# Point Mutations in a Helical Minibinder against a Bacterial Pyridoxamine 5'-Phosphate Oxidase Family Protein

## The covered surface

The surface covered by the binder combines a greasy patch, built from leucines and a tyrosine, with a charged rim where two arginines stand near acidic residues. Exposed strand edges beside it offer backbone hydrogen bonds. The target is a pyridoxamine 5'-phosphate oxidase family protein from bacteria, and the binder is a 67-residue minibinder with three helices. Every structure and every outcome described here is computed, not measured.

Target sequence: MTPKFTPMSLIWMPCCLRRISGLQPGCRPDPITGLSVPTSLLPNNRRTISMARDYLNQPPNALRRDDRGVEDEAWMVNFLQNAAVGTLALSHDGQPFVNTNLFVYDADAHCIYTHTARVGRTRSVVEANPKACFSVMEMGRMLPAPEALEFSVEYAGVTCFGEVSIVEDGQAATDALQRLLDKYAPHLHPGDDYRPPVPQELVRTSVFRLDITSWSGKKKEVAADFPGAFWYSEQPVLASAAAQPTED

Starting binder sequence: MSEREKDREELKQYFLEGFREIGGSDRKIEAAQLIFKLFNFGMELDDEEKRDRQRAFQEALEEYRRS

Computed backbone of the complex, before any changes:
């Protein structure tokens, strides 16, 4: 049973408390609007002589804020390997559909595996339109400021674009499911603690593979001593008059 | 037999094969239940499907213990 308002901090506290990889002490705070940011940090696209960029003619992984981009692919690999939950974004006839789920990133194949029931909208949409996006994000601290427009947040995330397919080969599907189990239950040994996945899983399970053709990472991080920074899960005055989350 | 009943029997046999391959100490049953829950998370089962899977698991465990 999943309540509508189950705070992520109550179910996913270990994941939310996991440090956001790539946060660096010494990063200067900057406002969300970028008004205090030097001109060299503003988007500088030679194709946009005016203030308007033509975003629809850029690749899907192009970032508006280049200064927030992460070019280190090792960082993106490590982020995806450690992140707990991601969202597969699909579309059919212009109607977007998302599925938020557990996943595993295969760095050697540069792909993402996830799974669902054998029957459902995710599989039906994938069969009709393989174009997909996969988004993973983790929030850091809230960053208050004297002006509301300058309130910000630390974050880290990776967005992947590519094509999703259904893994039909029994061995390939069981290998993907095994990678998933190894990520989420690394303390359990297949064949010893539990039965490894078998091809019969495909009777009840769809295994999806997103082949990543492009991706982008982005993050915002500030110094550890940024004035007034606080974790969203640690703001009991705003969350409830009756209870205050604690870090036990 | 109905399609639903056939499906539940096939699922029971799947779990039973697992107990026979890995064994059924209390520790291994606990691990199997954790793995079962992890798979169920991604499947978005409705209440009837959850009950069918839980029943199949329990019936397989009972049959394994009798053998």
């Amino acid at each position: 049973m999943t309540p509508k308002f189950t705070p992520m901090s109550l179910i996913w506290m270990p994941c939310c408390l996991r440090r956001i990889s790539g946060l660096q002490p010494g990063c200067r705070p900057d406002p969300i609007t970028g008004l205090s940011v030097p001109t060299s940090l503003l988007p500088n696209n030679r194709r946009t002589i005016s203030m308007a960029r033509d975003y629809l003619n850029q690749p899907p992984n192009a970032l508006r804020r280049d200064d927030r981009g992460v070019e280190d692919e090792a960082w993106m690999v490590n982020f995806l390997q450690n992140a707990a939950v991601g969202t597969l974004a699909l579309s059919h006839d212009g109607q977007p559909f998302v599925n938020t789920n557990l996943f595993v990133y295969d760095a050697d194949a540069h792909c993402i595996y996830t799974h669902t029931a054998r029957v459902g909208r995710t599989r039906s949409v994938v069969e009709a339109n393989p174009k997909a996006c996969f988004s993973v994000m983790e929030m850091g601290r809230m960053l208050p400021a004297p002006e509301a427009l300058e309130f910000s947040v630390e974050y880290a995330g990776v967005t992947c674009f590519g094509e999703v397919s259904i893994v039909e080969d029994g061995q390939a599907a069981t290998d993907a499911l095994q990678r998933l189990l190894d990520k989420y239950a690394p303390h359990l040994h297949p064949g010893d603690d539990y039965r490894p996945p078998v091809p019969q899983e495909l009777v009840r399970t769809s295994v999806f593979r997103l082949d990543i053709t492009s991706w982008s990472g982005k993050k915002k991080e500030v110094a550890a001593d940024f004035p007034g920074a606080f974790w969203y899960s640690e703001q009991p005055v705003l969350a409830s008059a009756a209870a205050q989350p604690t870090e036990d | 037999m109905s399609e639903r009943e056939k499906d539940r029997e096939e699922l029971k046999q799947y779990f039973l094969e697992g107990f026979r391959e890995i064994g059924g100490s209390d520790r291994k049953i606990e691990a199997a239940q954790l793995i079962f829950k992890l798979f169920n998370f991604g499947m978005e089962l409705d209440d009837e499907e959850k009950r069918d899977r839980q029943r199949a698991f329990q019936e397989a465990l009972e049959e394994y213990r009798r053998s």

In the starting model, binder helix 1 faces the charged rim: D7 pairs with target R204, while E17 and E21 pair with target R195. Binder helix 2 covers the greasy patch, with A31, I35, L38 and F39 lying against target L177, L181, Y184, L188, D193 and Y194. The end of that helix, F41 to M43, reaches target N101, L102 and A117. Helix 3 lies mostly away from the target. Each trial below is compared with the parent sequence, meaning the best design up to that point.

## Trial 1: F39M

F39 sits on binder helix 2, where its ring packs against target L177 and L181 and its backbone hydrogen-bonds to target H115. The mutation replaces the ring with methionine's flexible, unbranched chain. The modelled interface improves by a large margin, and M39 joins the parent sequence. The backbone bond to H115 stays, as does the contact with L177, and M39 now also lies against target E201. Nearby, L38 gains contact with target L181. A likely reason is that a slim, flexible side chain fits this spot more easily than a rigid ring.

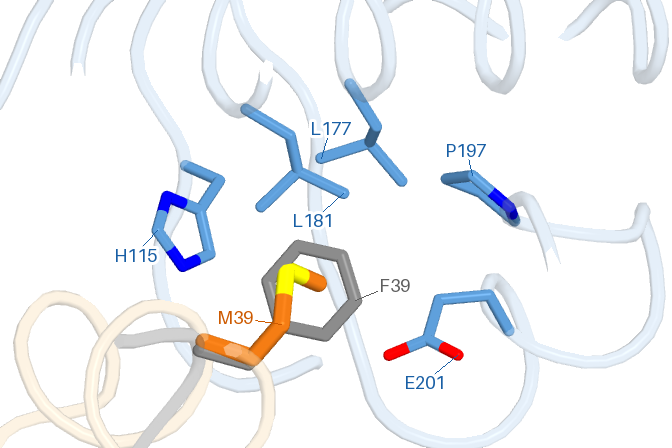
F39M on the binder, with the old side chain in gray, the new one in orange and target residues H115, L177, L181, P197 and E201 in blue. The close-ups each come from a single predicted structure, whose polar contacts are dashed; the discussion ignores those that don't recur across predictions.

## Trial 2: L38F

L38, next to M39 on helix 2, rests on target L181 and Y184. Phenylalanine is also greasy but bulkier and flat. With it, the modelled interface deteriorates sharply, so L38 stays. F38 keeps Y184 and picks up target L102, but loses L181, and M39 loses E201. K28 gains a salt bridge with target D192, which does not make up the difference. The larger aromatic ring probably suits this space poorly.

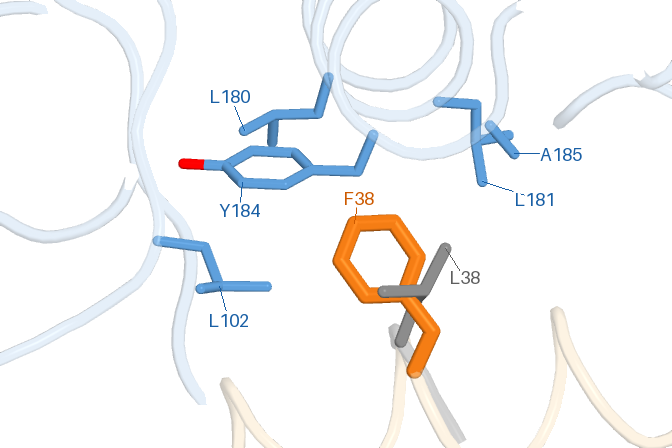
L38F on the binder, shown with target residues L102, L180, L181, Y184 and A185.

## Trial 3: D7F and M39F

Two mutations are made together. D7, on helix 1, forms a salt bridge with target R204 and a backbone hydrogen bond to it; phenylalanine removes the charge. M39 touches target L177 and E201, and M39F restores the original ring. The modelled interface deteriorates greatly, and the parent sequence is unchanged. The model no longer settles on a trustworthy pose, so new contacts cannot be read. Undoing F39M would be expected to cost something by itself, but this pair cannot show how much of the loss belongs to D7F.

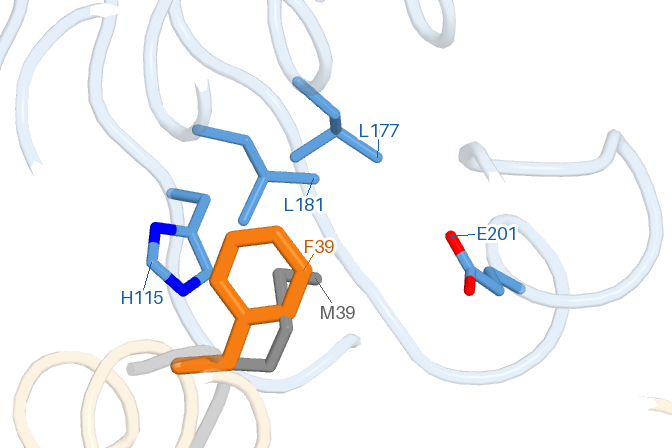
M39F on the binder, shown with target residues H115, L177, L181 and E201.

## Trial 4: D26E

D26 lies near the start of helix 2 and makes no lasting contact with the target. Glutamate keeps the negative charge and adds a little length. The modelled interface holds level, and D26 is kept. E26 does not reach the target either, although M39 loses its contact with target E201. Such a conservative swap away from the interface would be expected to matter little.

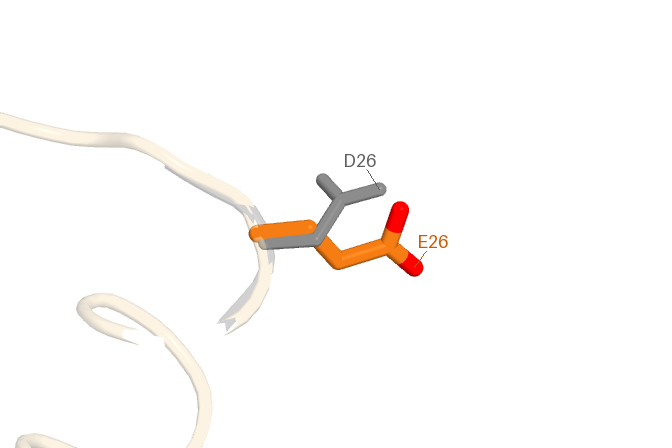
D26E on the binder, with no target residue close enough to be drawn.

## Trial 5: Q54E

Q54 is on helix 3 and has no lasting contact with the target. The mutation exchanges a neutral amide for an acid of similar size. The modelled interface improves plainly, and E54 enters the parent sequence. E54 makes no direct contact either, and no other contact changes, so the contacts leave this gain unexplained.

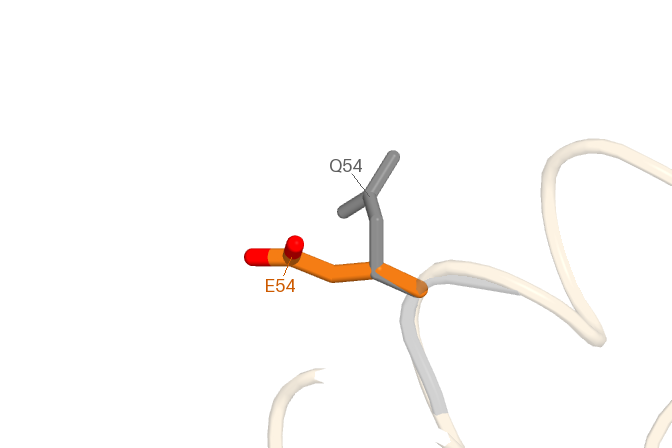
Q54E, with the old binder laid onto the new pose and no target residue close enough to be drawn.

## Trial 6: L38T

This mutation returns to L38 and its greasy contacts with target L181 and Y184. Threonine is smaller and carries a polar hydroxyl. The modelled interface deteriorates, and leucine stays. The binder shifts its pose: T38 only grazes target L102 and Y184, while M39 leaves L177 and E201 and leans on H115 instead. A short, partly polar side chain probably covers too little of this greasy patch.

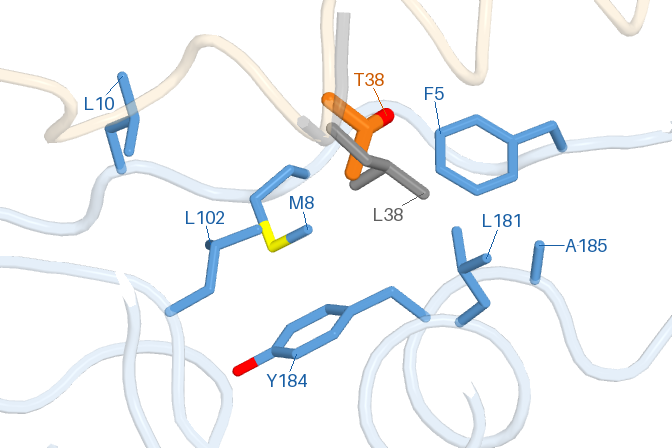
L38T on the binder, shown with target residues F5, M8, L10, L102, L181, Y184 and A185.

## Trial 7: A32S and Q33R

Neighbors A32 and Q33 sit on helix 2, and neither holds a lasting contact with the target. Serine adds a small hydroxyl at 32, and arginine adds length and positive charge at 33. Taken together, they leave the modelled interface essentially unchanged, and neither is carried forward. S32 comes lightly against target D193 and Y194, while R33 finds no partner. The hydrogen bond from E44 to target N99 disappears without a visible penalty. With both changes present, small opposing effects cannot be ruled out.

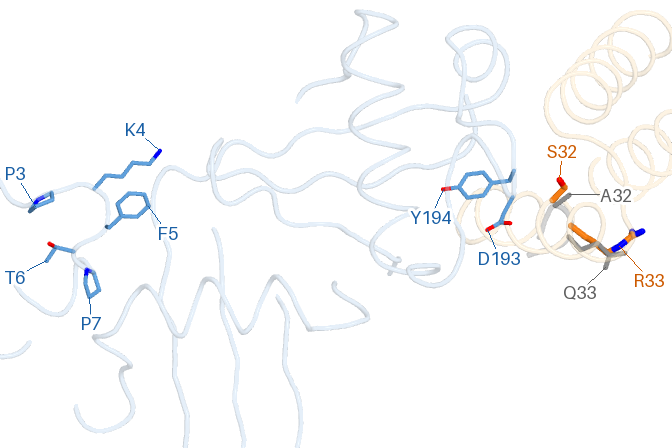
A32S and Q33R on the binder, shown with target residues P3, K4, F5, T6, P7, D193 and Y194.

## Trial 8: A31G

A31, on helix 2, nestles against target L188 and D193. Glycine removes its only side-chain carbon. The modelled interface deteriorates, leaving A31 in place. The pose moves, and G31 has only slight contact with the same two residues. K28 gains a salt bridge with target D192, but F41 loses its backbone hydrogen bond to H115. The missing methyl group probably leaves this close contact underfilled.

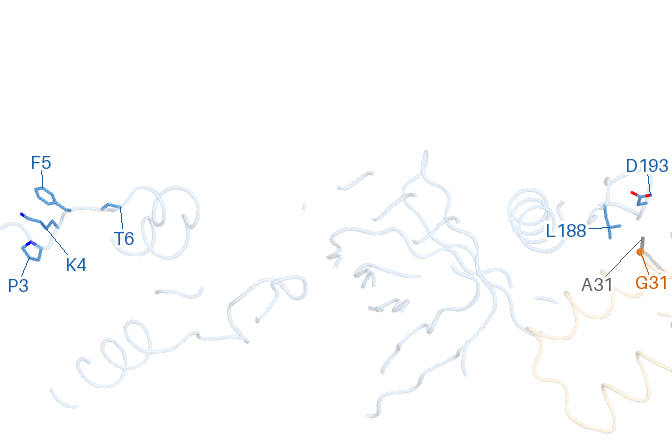
A31G on the binder, shown with target residues P3, K4, F5, T6, L188 and D193.

## Trial 9: A32S and E44D

A32S returns with a different partner. A32 has no lasting target contact, while E44, in the loop after helix 2, hydrogen-bonds to target N99. Aspartate keeps the charge of E44 on a shorter chain. The modelled interface improves, and both S32 and D44 are carried forward. S32 lightly meets target D193 and Y194, and D44 gives up the bond to N99. Nearby, the backbone of G42 bonds to target N101, and M43 forms a backbone-to-backbone bond with target A117. The shorter acid may let this segment settle against the strands, but the pair does not separate its effect from that of serine.

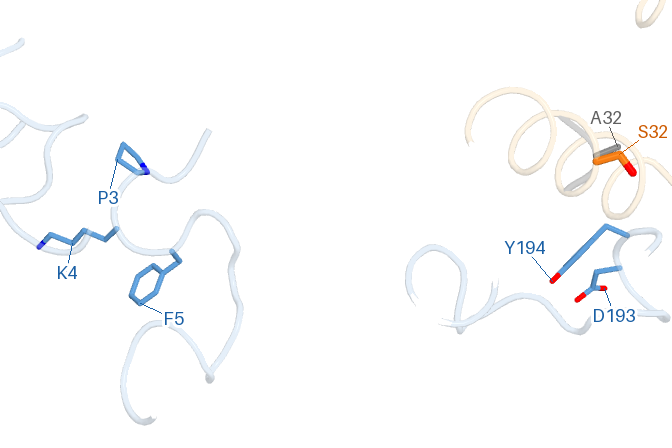
A32S on the binder, shown with target residues P3, K4, F5, D193 and Y194.

## Trial 10: D7F

Here D7F is made alone, removing the acid that pairs with target R204. The modelled interface deteriorates, and D7 remains. F7 still lies against R204, but both the salt bridge and the backbone hydrogen bond are gone, as is the salt bridge from E10 to the same arginine. Greasy contact is probably a weak substitute for negative charge beside R204.

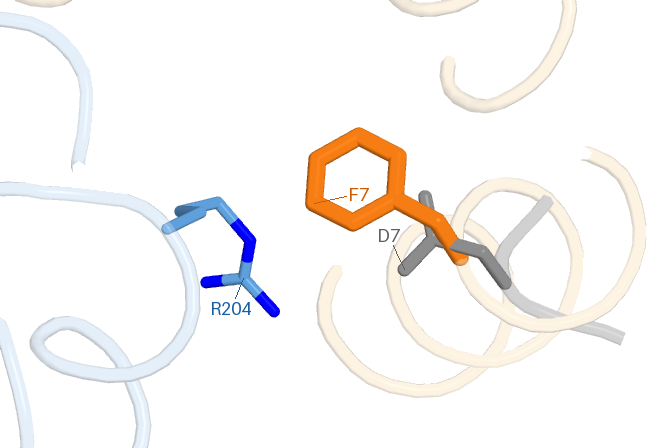
D7F on the binder, shown with target residue R204.

## Trial 11: F19L

F19 is on helix 1 and does not hold on to any target residue. Leucine is smaller and lacks the aromatic ring. The modelled interface deteriorates, so F19 stays. L19 has no target contact, and no other contact changes. The contacts do not explain the loss.

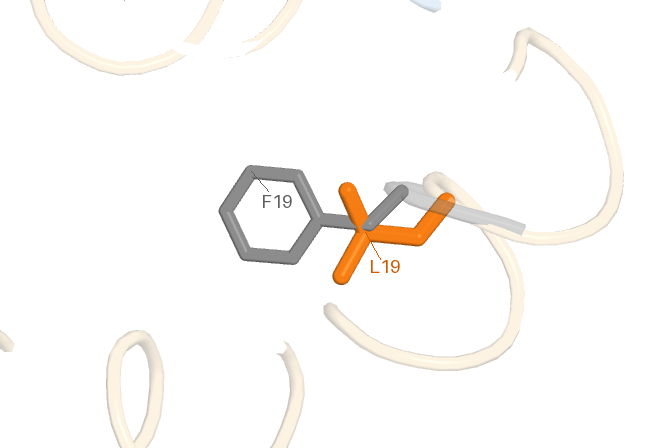
F19L on the binder, with no target residue close enough to be drawn.

## Trial 12: D26E

D26E is repeated now that the parent sequence carries E54, S32 and D44. D26 still has no lasting partner on the target. Once more the modelled interface stays about the same, and aspartate is retained. E26 gains no contact, while I22 loses its contact with target R195. Either acid appears to be tolerated here.

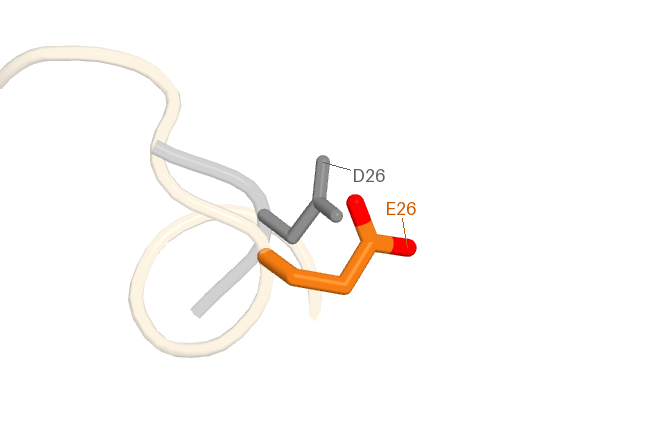
D26E on the binder in the later parent sequence, with no target residue close enough to be drawn.

## Trial 13: F19L and L61A

F19L is combined with L61A on helix 3. Neither original side chain touches the target, and both replacements are smaller. The modelled interface shows no clear change, and the parent sequence stands. M39 gains target L181 and M43 gains T205, but M43 loses R204 and its backbone bond with A117. Since F19L alone is unfavorable in this same parent sequence, L61A seems to offset that cost, though the contacts do not show how.

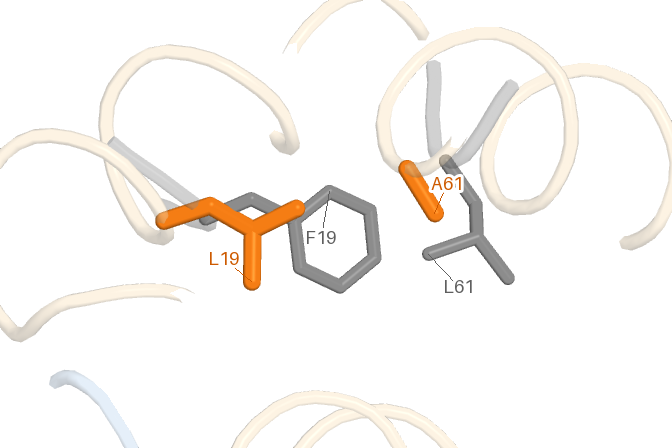
F19L and L61A on the binder, with no target residue close enough to be drawn.

## Trial 14: R53K

R53, on helix 3, stands close to target R204, a pairing of like charges. Lysine keeps the positive charge on a different end group. The modelled interface deteriorates severely, and R53 is kept. K53 no longer sits near R204, yet relief from that repulsion brings no net benefit. Helix 2 loses two backbone hydrogen bonds, from G42 to target N101 and from M43 to target A117, which may account for part of the loss.

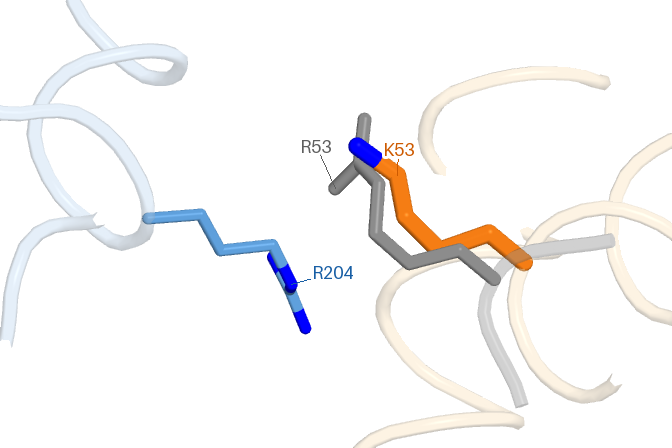
R53K on the binder, shown with target residue R204.

## Trial 15: S32T

S32 touches target D193 and Y194 only lightly. Threonine keeps the hydroxyl and adds a methyl group. The modelled interface deteriorates, and serine remains. T32 makes the same light contacts, but M43 loses target R204 and its backbone bond with A117. The extra bulk may be unwelcome here, although the direct contacts do not prove it.

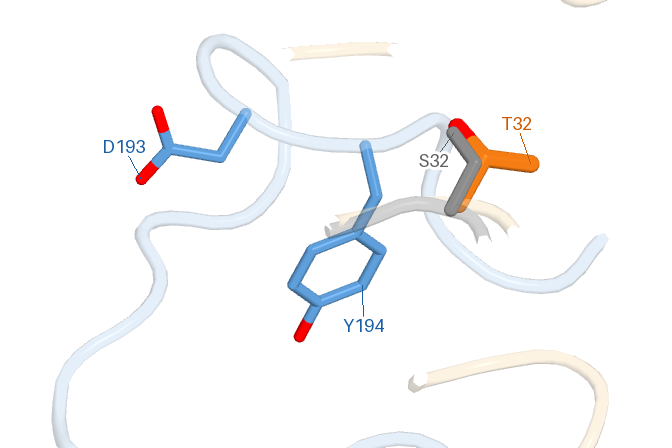
S32T on the binder, shown with target residues D193 and Y194.

## Trial 16: G18R

G18, on helix 1, lies lightly against target R195. Arginine brings a long, positively charged side chain to this spot. The modelled interface deteriorates drastically, and G18 is retained. No reliable pose emerges, so the contacts of R18 cannot be described. Bulk and like charge beside R195 are the probable problem.

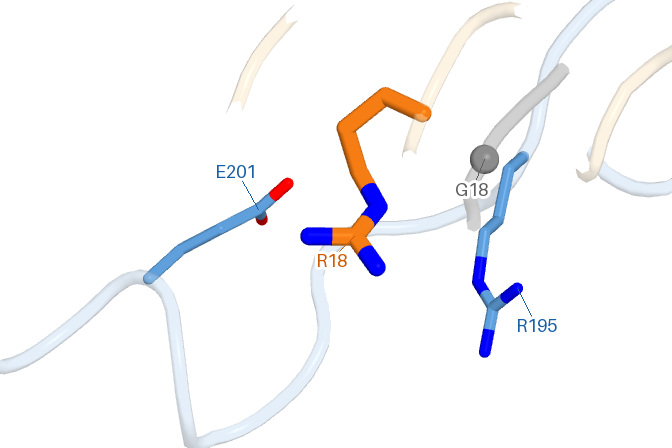
G18R on the binder, shown with target residues R195 and E201.

## Trial 17: D7F and Q58D

D7F, which removes the partner of target R204, is joined by Q58D on helix 3, where Q58 has no lasting target contact. The modelled interface deteriorates far more than with D7F alone, and neither mutation is kept. F7 only brushes R204, and D58 touches nothing on the target. Losing the acid at 7 probably hurts again; Q58D appears to add to the cost, for reasons the contacts do not reveal.

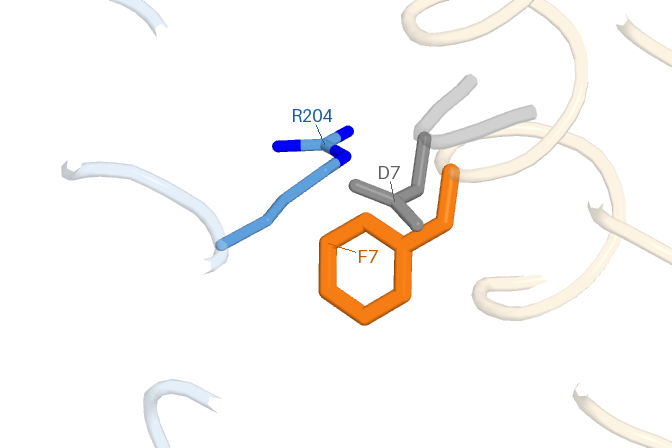
D7F on the binder, shown with target residue R204.

## The best design

The best design carries F39M, Q54E, A32S and E44D, and its modelled interface is far better than that of the starting design.

Final binder sequence: MSEREKDREELKQYFLEGFREIGGSDRKIEASQLIFKLMNFGMDLDDEEKRDRERAFQEALEEYRRS

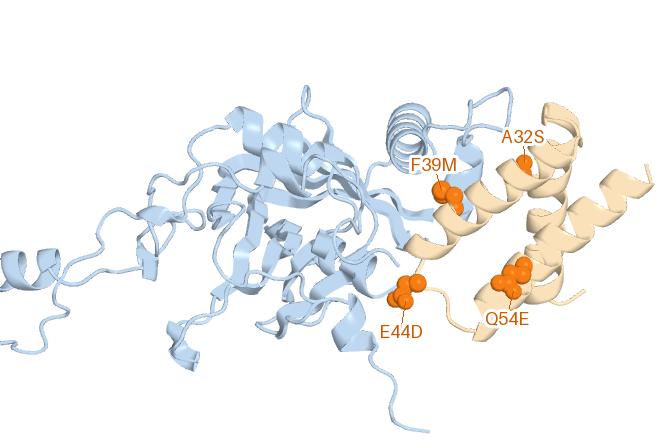
The whole final complex, with the target in pale blue, the binder in pale orange and the side chains that differ from the start as orange spheres.

## What this target wants from a binder

The predictions favor negative charge on helix 1 facing the target's arginines. D7 and E10 pair with R204, and E21 lies against R195. Only position 7 is tested, and phenylalanine there is unfavorable alone and in both pairs. Position 18, near R195, favors a small, uncharged residue over arginine.

Helix 2 should present greasy side chains of fitted size. Leucine at 38 covers L181 and Y184 better than phenylalanine or threonine, and methionine at 39 is preferred to phenylalanine. Alanine at 31 fits against L188 and D193 where glycine falls short. I22 and I35 also cover the greasy patch, but they are untested.

At position 32, serine is favored over threonine; its advantage over alanine is uncertain, because it was gained together with E44D. The backbone bonds of G42 and M43 to the target's strands look worth preserving.

Positions without target contact still matter. The predictions favor glutamate at 54 and arginine at 53 over lysine, while 26 accepts either acid. Phenylalanine at 19 is preferred when L61 is present. What to avoid is bulk or positive charge near R195, loss of the acid facing R204, and oversized or undersized side chains against the leucine patch.